# Mutating a nanobody against an SpoVT-AbrB domain-containing protein

The site on this SpoVT-AbrB domain-containing protein from Erythrobacteraceae posed a mixed chemical problem. A binder had to pair with the backbone of an exposed strand, cover a patch of aliphatic and aromatic side chains, and accommodate both positive and negative charges nearby. All structures and binding effects described here were computed predictions, with no experimental measurements behind them.

Target sequence: MANHTITASSITVHGRGSLILPFKLRLENGDQIDISARPIFFEVDGVPIREQLLPDPADPLGLILTLERTQIITLGTAPCAFVFVDERRSQEDIYEVLWAGTINRSGYVGTPDEVAG

Starting nanobody: QVQLVETGGGLVQAGGSLRLSCAASGRSSGSYAMAWFRQAPGTEREFVALIYTNGDAYYADSVKGRFVISRDNDKNMAYLQMNSLKSEDTAIYYCGAARYIFDFAIRSTRQYRYWGQGTQVTVSS

Predicted starting complex, target first:
Amino acid sequence: MANHTITASSITVHGRGSLILPFKLRLENGDQIDISARPIFFEVDGVPIREQLLPDPADPLGLILTLERTQIITLGTAPCAFVFVDERRSQEDIYEVLWAGTINRSGYVGTPDEVAG
Amino acid sequence: QVQLVETGGGLVQAGGSLRLSCAASGRSSGSYAMAWFRQAPGTEREFVALIYTNGDAYYADSVKGRFVISRDNDKNMAYLQMNSLKSEDTAIYYCGAARYIFDFAIRSTRQYRYWGQGTQVTVSS
Repeated sequence: MANHTITASSITVHGRGSLILPFKLRLENGDQIDISARPIFFEVDGVPIREQLLPDPADPLGLILTLERTQIITLGTAPCAFVFVDERRSQEDIYEVLWAGTINRSGYVGTPDEVAG
Repeated sequence: QVQLVETGGGLVQAGGSLRLSCAASGRSSGSYAMAWFRQAPGTEREFVALIYTNGDAYYADSVKGRFVISRDNDKNMAYLQMNSLKSEDTAIYYCGAARYIFDFAIRSTRQYRYWGQGTQVTVSS
């Protein structure tokens, strides 16, 4: 049911629906770390998107990013830079970038048939 | 302070097999999750497979069923058994190592702190 494609350096959102991304952190041995209380933010350069990841109701150790349709439609087909930033130490002016890349919409602004996949 | 060295690359006919090895060495001997990426000319490094120290493994869709990642924790070795090779598998294969991985970002090279020099795999048609 993915309405998005993720590569090593990019997120492509197909169509105009919401983007919902579970966000989990694992150690080298596969064990999941509890990040549910971490202030992790998703930001996109050049558009009005800055979202705090919220606790995932399906995963007590994880977070979830939700971008609503009204935010998704601000994305164009041209790539914009994004970051996921851990702001635990922002009072010390320390911002830890966890992942960065580009995000774009695949040009779907049309009917539901264009977002089926 | 971890060094990664890939070996096992070479020229092979389509349909053939190769086994790549990645040796990790260095003073900071903590275990690492190990991954293989590959890069064809004119492309970005592409995720191939990841293995955690507990043996859990993840694969790119393009290699599932053909490639098998494994590891020997006692020797700090990771292996990539590549079967049923196709011409599109031609690339430089890089080994990467990480202590922490965000799940949906396993394909991001930024997740991997250490990298080897790469080993060339060429699949002739």

Residues are numbered sequentially along each chain, without an antibody numbering scheme. In the starting model, the nanobody's CDR3 made backbone hydrogen bonds with target K24, R26 and E28, and laid F102 and F104 on the hydrophobic patch. CDR1 and CDR2 met the target loop around E28. All mutations were in the nanobody, and each mutant was compared with the parent, the best design up to that point.

## R107Q + R110N

With R107Q + R110N, predicted affinity increased. In CDR3, R107 had rested on target T7, whereas Q107 reached target I6. R110 had only grazed the target, but N110 hydrogen-bonded to target W99 and the backbone of target A100. The compact amide may have fitted this edge better than a long cation, although the two mutations were not separated. This mutant became the parent.

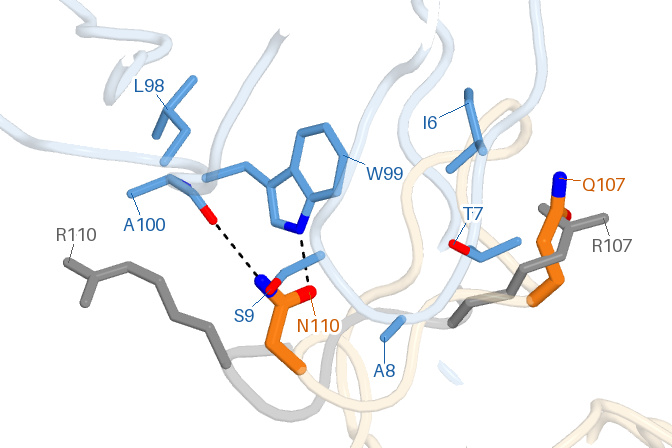
R107Q + R110N near target I6, T7, W99 and A100, with old side chains in gray, new ones in orange and target residues in blue. These views use one predicted model apiece and draw its polar contacts as dashes; the text goes by what most predictions agree on, which may be fewer bonds.

## A33N + Y52H

A33N + Y52H was a far poorer predicted binder, and no reliable binding pose emerged. In the parent, A33 of CDR1 touched target E28, while Y52 of CDR2 spanned target R26 through G30. Asparagine may have crowded a tight spot, or the smaller histidine may have covered too little of the loop.

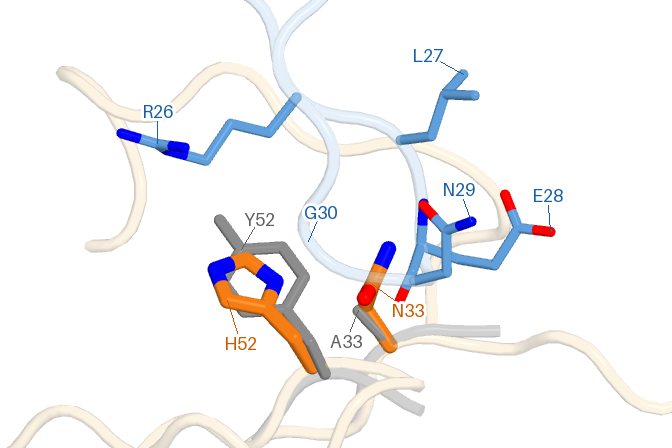
A33N + Y52H laid onto the parent's pose, beside target R26 through G30.

## R99P + D103N

The predicted effect of R99P + D103N was strongly negative. Proline kept the CDR3 backbone hydrogen bond to target E28. N103 added hydrogen bonds to the backbone of target P22 and K24, but lacked the salt bridge that D103 had made with target R26. The pose shifted, and nanobody Q107 and S108 lost packing contacts. The missing charge pair or proline's restriction of the loop could have been responsible.

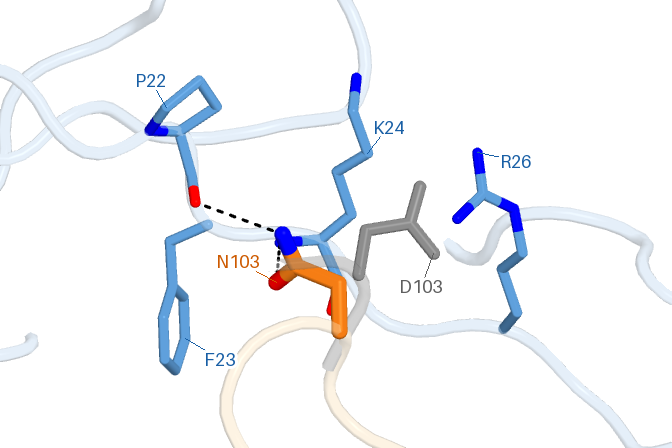
D103N beside target P22, K24 and R26.

## S31D + F104W + S108K

Predicted affinity was lower for S31D + F104W + S108K. In CDR1, a serine that scarcely met target E28 became an acid close to that like charge. W104 retained most of the phenylalanine's hydrophobic partners and hydrogen-bonded to the backbone of target P22, but lost target F84. K108 lay against target A8 without the serine's hydrogen bond to its backbone. Each change offered a plausible cost.

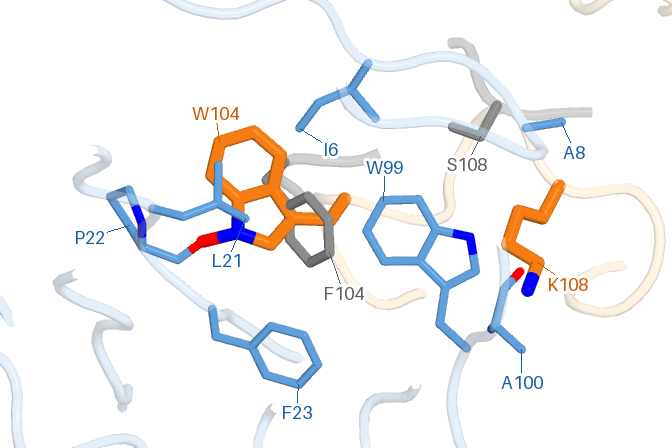
F104W + S108K among target I6, A8, L21, P22, F23 and W99.

## F102Y + F104Y

F102Y + F104Y decreased predicted affinity. Y102 kept the same target partners, F23, L25 and L98, while Y104 gained target P22 but lost F23 and F84. Neither new hydroxyl made a hydrogen bond to the target, suggesting that polar groups had entered a greasy surface without compensation.

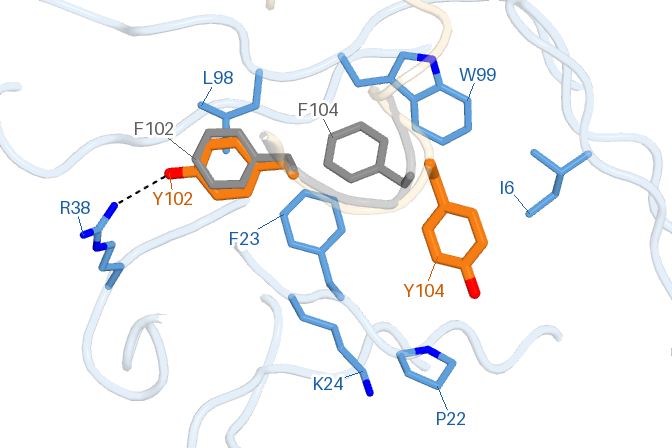
F102Y + F104Y near target I6, P22, F23, L98 and W99, with the parent laid onto the new pose.

## T53S + D103E

T53S + D103E left predicted affinity about unchanged. In CDR2, S53 kept its backbone pairing with target E28 and traded the threonine's packing for another hydrogen bond. The longer E103 formed salt bridges with both target K24 and R26, where aspartate had bridged only to R26. The extra polar contacts brought no evident gain, and the parent was retained.

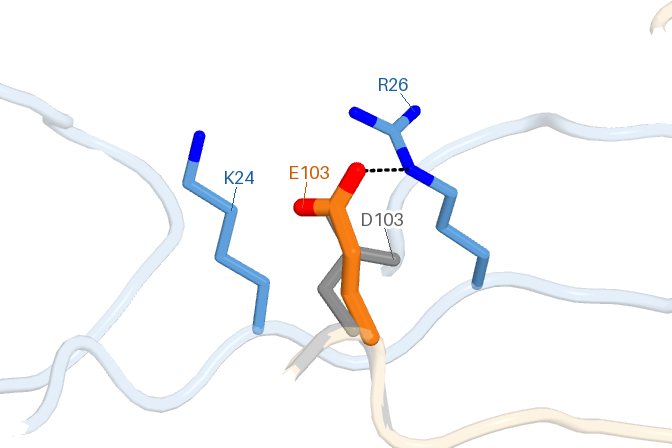
D103E beside target K24 and R26.

## Y100S + D103Y + F104Y

Y100S + D103Y + F104Y sharply lowered predicted affinity, and the complex could not be modelled with confidence. These CDR3 mutations removed the ring that lay on target L27, eliminated the acid paired with target R26, and added a hydroxyl at the hydrophobic patch. Disturbing three neighboring contacts at once was probably too much for the loop.

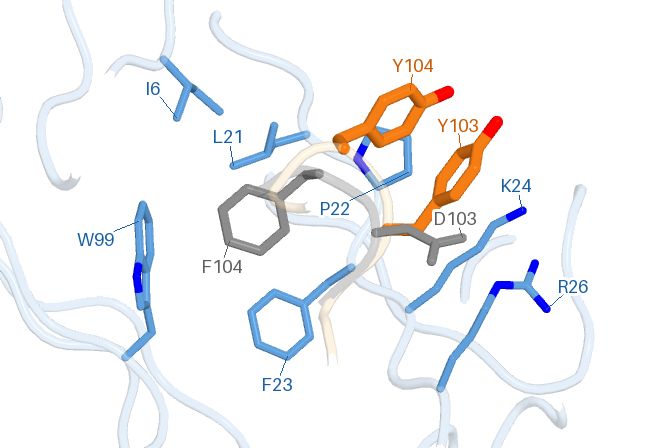
D103Y + F104Y laid onto the parent's pose, near target L21, F23, K24, R26 and W99.

## A98I + Y100R + N110E

For A98I + Y100R + N110E, the predicted effect was negative. I98, like the alanine, hardly reached target E28. R100 gave up the tyrosine's contact with target L27 and brought a positive charge near target R38. E110 lost both hydrogen bonds made by the asparagine. Repulsion and lost contacts seemed likelier causes than the peripheral isoleucine.

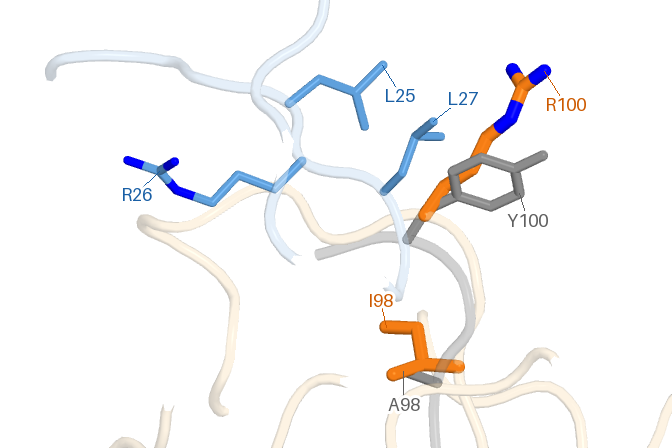
A98I + Y100R near target L25, R26 and L27.

## N54I + D103S

N54I + D103S was a much poorer predicted binder, with no dependable pose. N54 in CDR2 had hydrogen-bonded to the backbone of target N29, which an isoleucine side chain cannot do. Serine at 103 could not replace the salt bridge to target R26. The mutant thus gave up polar anchors in two loops.

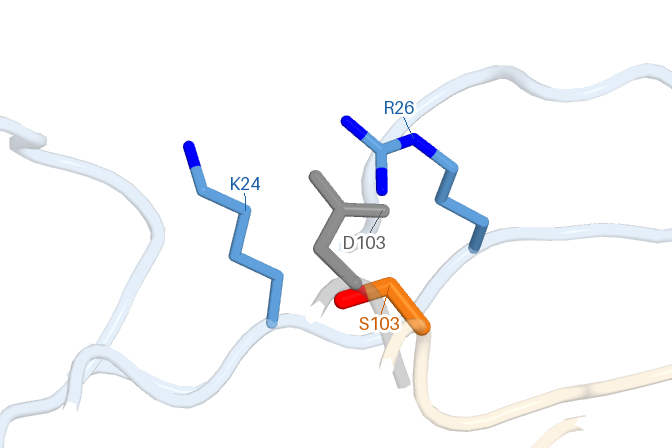
D103S beside target K24 and R26.

## D103K + F104L + T109A

Predicted affinity stayed roughly level with D103K + F104L + T109A. K103 kept the backbone pairing with target K24 but lost the salt bridge. L104 still touched target L21, F23 and W99, though not I6 or F84, and A109 lost the threonine's backbone hydrogen bond to target A8.

Meanwhile, nanobody D56 and Y58 engaged target R26 through a salt bridge and a hydrogen bond. This may have offset the losses, suggesting that R26 could take its acidic partner from elsewhere. The parent was kept.

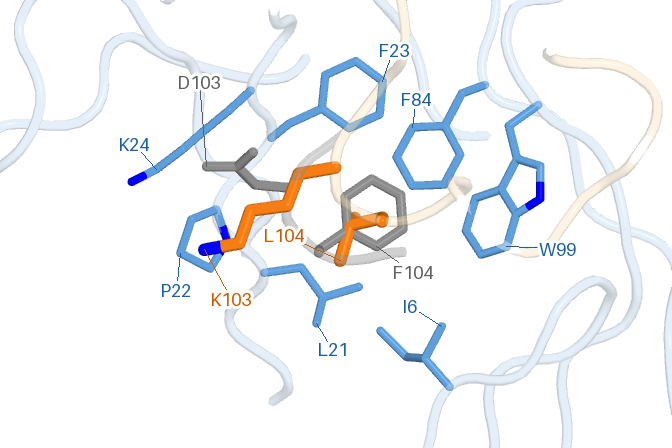
D103K + F104L among target I6, L21, F23, K24, F84 and W99.

## Y52N + T53D

Y52N + T53D caused a large decrease in predicted affinity and left the binding mode uncertain. Asparagine lacked the broad ring that had covered target R26 through G30. Aspartate put a negative charge where threonine had rested against target E28. Either could have unsettled CDR2.

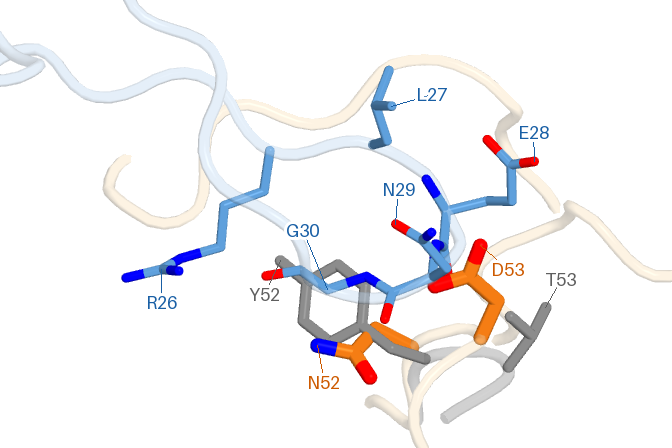
Y52N + T53D laid onto the parent's pose, beside target R26 through G30.

## A33N + Y100H

Predicted affinity was far lower for A33N + Y100H, which yielded no credible pose. The small alanine next to target E28 was enlarged, and the tyrosine on target L27 became a smaller, more polar ring. Both mutants containing A33N had fared badly, but each carried another plausible cause.

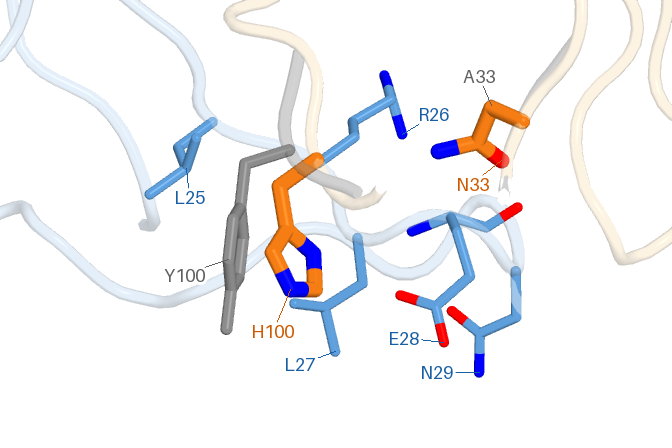
A33N + Y100H laid onto the parent's pose, along target L25 through N29.

## S31R + Y32D + Y52I

S31R + Y32D + Y52I had a strongly negative predicted effect, and the nanobody could not be placed reliably. S31 and Y32 had only brushed target E28, so any benefit from a nearby arginine may have been opposed by the new aspartate. Isoleucine at 52 kept hydrophobic character but lacked the flat face that had spanned the target loop.

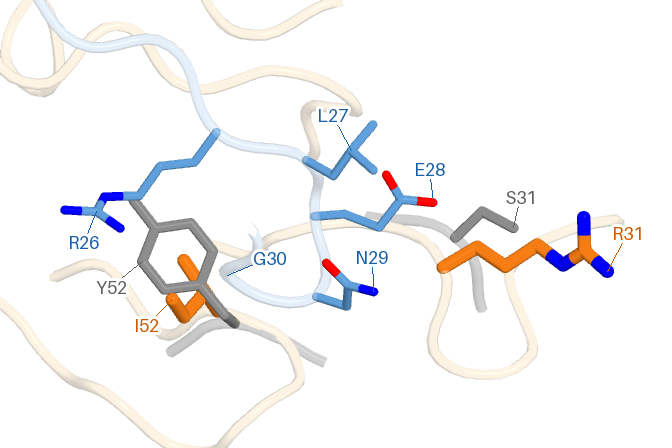
S31R + Y52I near target R26 through G30.

## Y32R + D103G

With Y32R + D103G, predicted affinity decreased steeply and no convincing pose remained. Glycine removed the side chain that had met target K24 and R26, and may have loosened the CDR3 backbone. Y32 had made little contact with the target, so any cost there may have arisen within the nanobody.

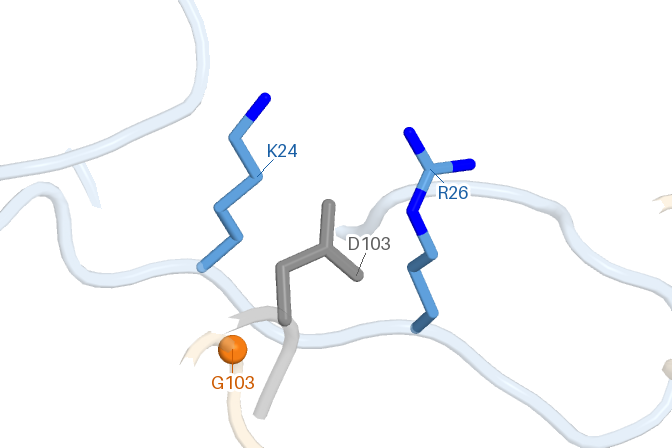
D103G beside target K24 and R26.

## Y32H + F102S + Q107L

Y32H + F102S + Q107L was a far poorer predicted binder, without a well-defined pose. F102 had covered target F23, L25 and L98, a nonpolar surface that serine was too small and polar to fill. This was the most obvious loss, although the changes at Y32, near target E28, and Q107, on target I6, could have contributed.

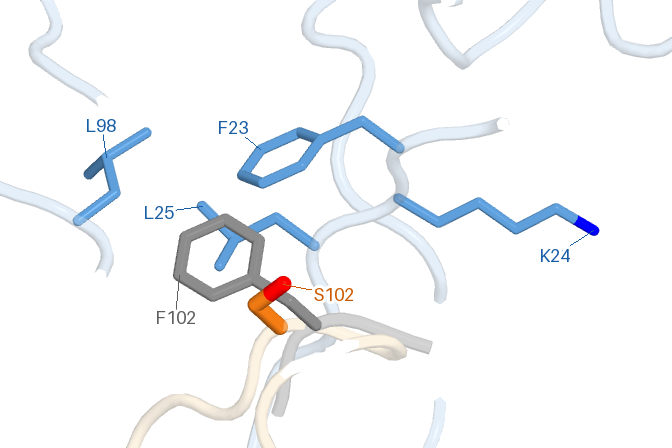
F102S near target F23, L25 and L98.

## T53S + A98D + D103E

Predicted affinity was much higher with T53S + A98D + D103E. S53 preserved the contacts with target E28, and E103 kept both the backbone pairing with target K24 and the salt bridge to target R26. Nanobody Q111 gained contact with target W99, while Y52 lost target L27 and Q107 lost target I6.

Because T53S + D103E had been neutral on the same parent, the gain pointed to A98D, at least alongside those two mutations. Yet D98, at the base of CDR3, scarcely touched target E28, so its contacts did not explain the result. An effect on loop shape was one possibility. This mutant became the parent.

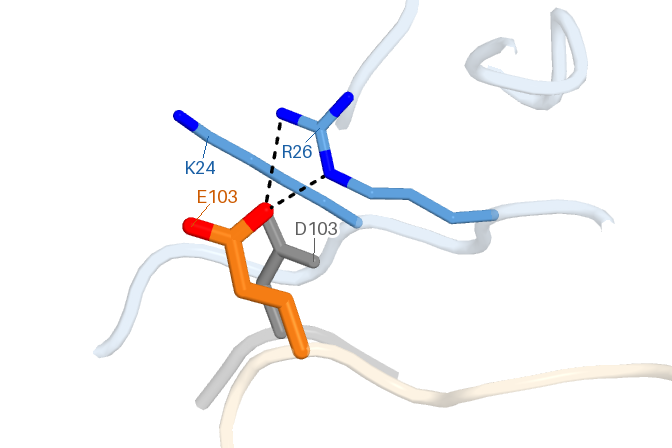
D103E beside target K24 and R26.

## Y52S + Y100H

Y52S + Y100H greatly decreased predicted affinity, and no trustworthy pose was found. In the new parent, Y52 covered target R26 and E28 through G30, while Y100 lay against target L27 and I33. Shrinking both probably removed too much packing around this loop.

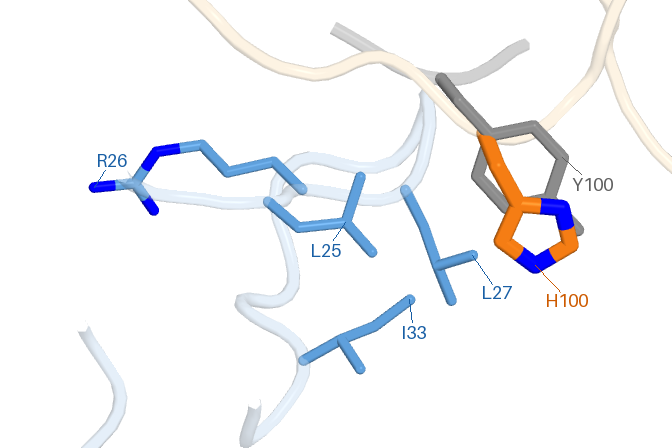
Y100H near target L25, R26, L27 and I33.

## The resulting design

The best design combined T53S + A98D + D103E + R107Q + R110N. It was a far better predicted binder than the starting nanobody, and its interface was modelled with moderate confidence.

Final nanobody: QVQLVETGGGLVQAGGSLRLSCAASGRSSGSYAMAWFRQAPGTEREFVALIYSNGDAYYADSVKGRFVISRDNDKNMAYLQMNSLKSEDTAIYYCGADRYIFEFAIQSTNQYRYWGQGTQVTVSS

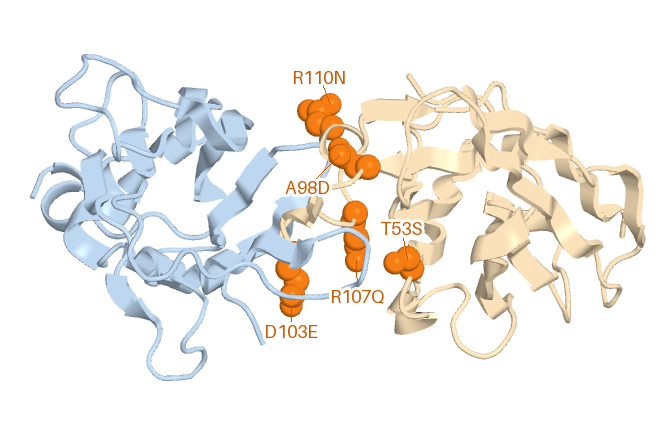
The whole final complex, with the target in pale blue, the nanobody in pale orange and side chains that differ from the start as orange spheres.

## What the predictions favored

The predictions favored a CDR3 whose backbone at 99, 101 and 103 paired with target E28, R26 and K24. Beside this pairing, nanobody F102 and F104 covered the patch around target F23 and W99. Nonpolar side chains suited it, with leucine tolerated at 104 in one combination. Nanobody Y52 and Y100 supplied broad aromatic faces around target R26 through I33, and every mutant that replaced either was a poorer predicted binder, though always with other mutations present.

Target R26 appeared to need an acidic partner, usually aspartate or glutamate at nanobody position 103. Near target E28 and N29, the favored nanobody residues were a small alanine at 33, serine or threonine at 53, and a hydrogen-bonding asparagine at 54. The predictions also preferred the neutral amides Q107 and N110 to the original arginine pair, and favored D98 together with S53 and E103.

They argued against shrinking the tyrosines, putting polar groups on the hydrophobic patch, and leaving target R26 without a partner. Acids at nanobody positions 31 or 53, next to target E28, and arginine at 100, near target R38, also appeared only in poorer predicted binders.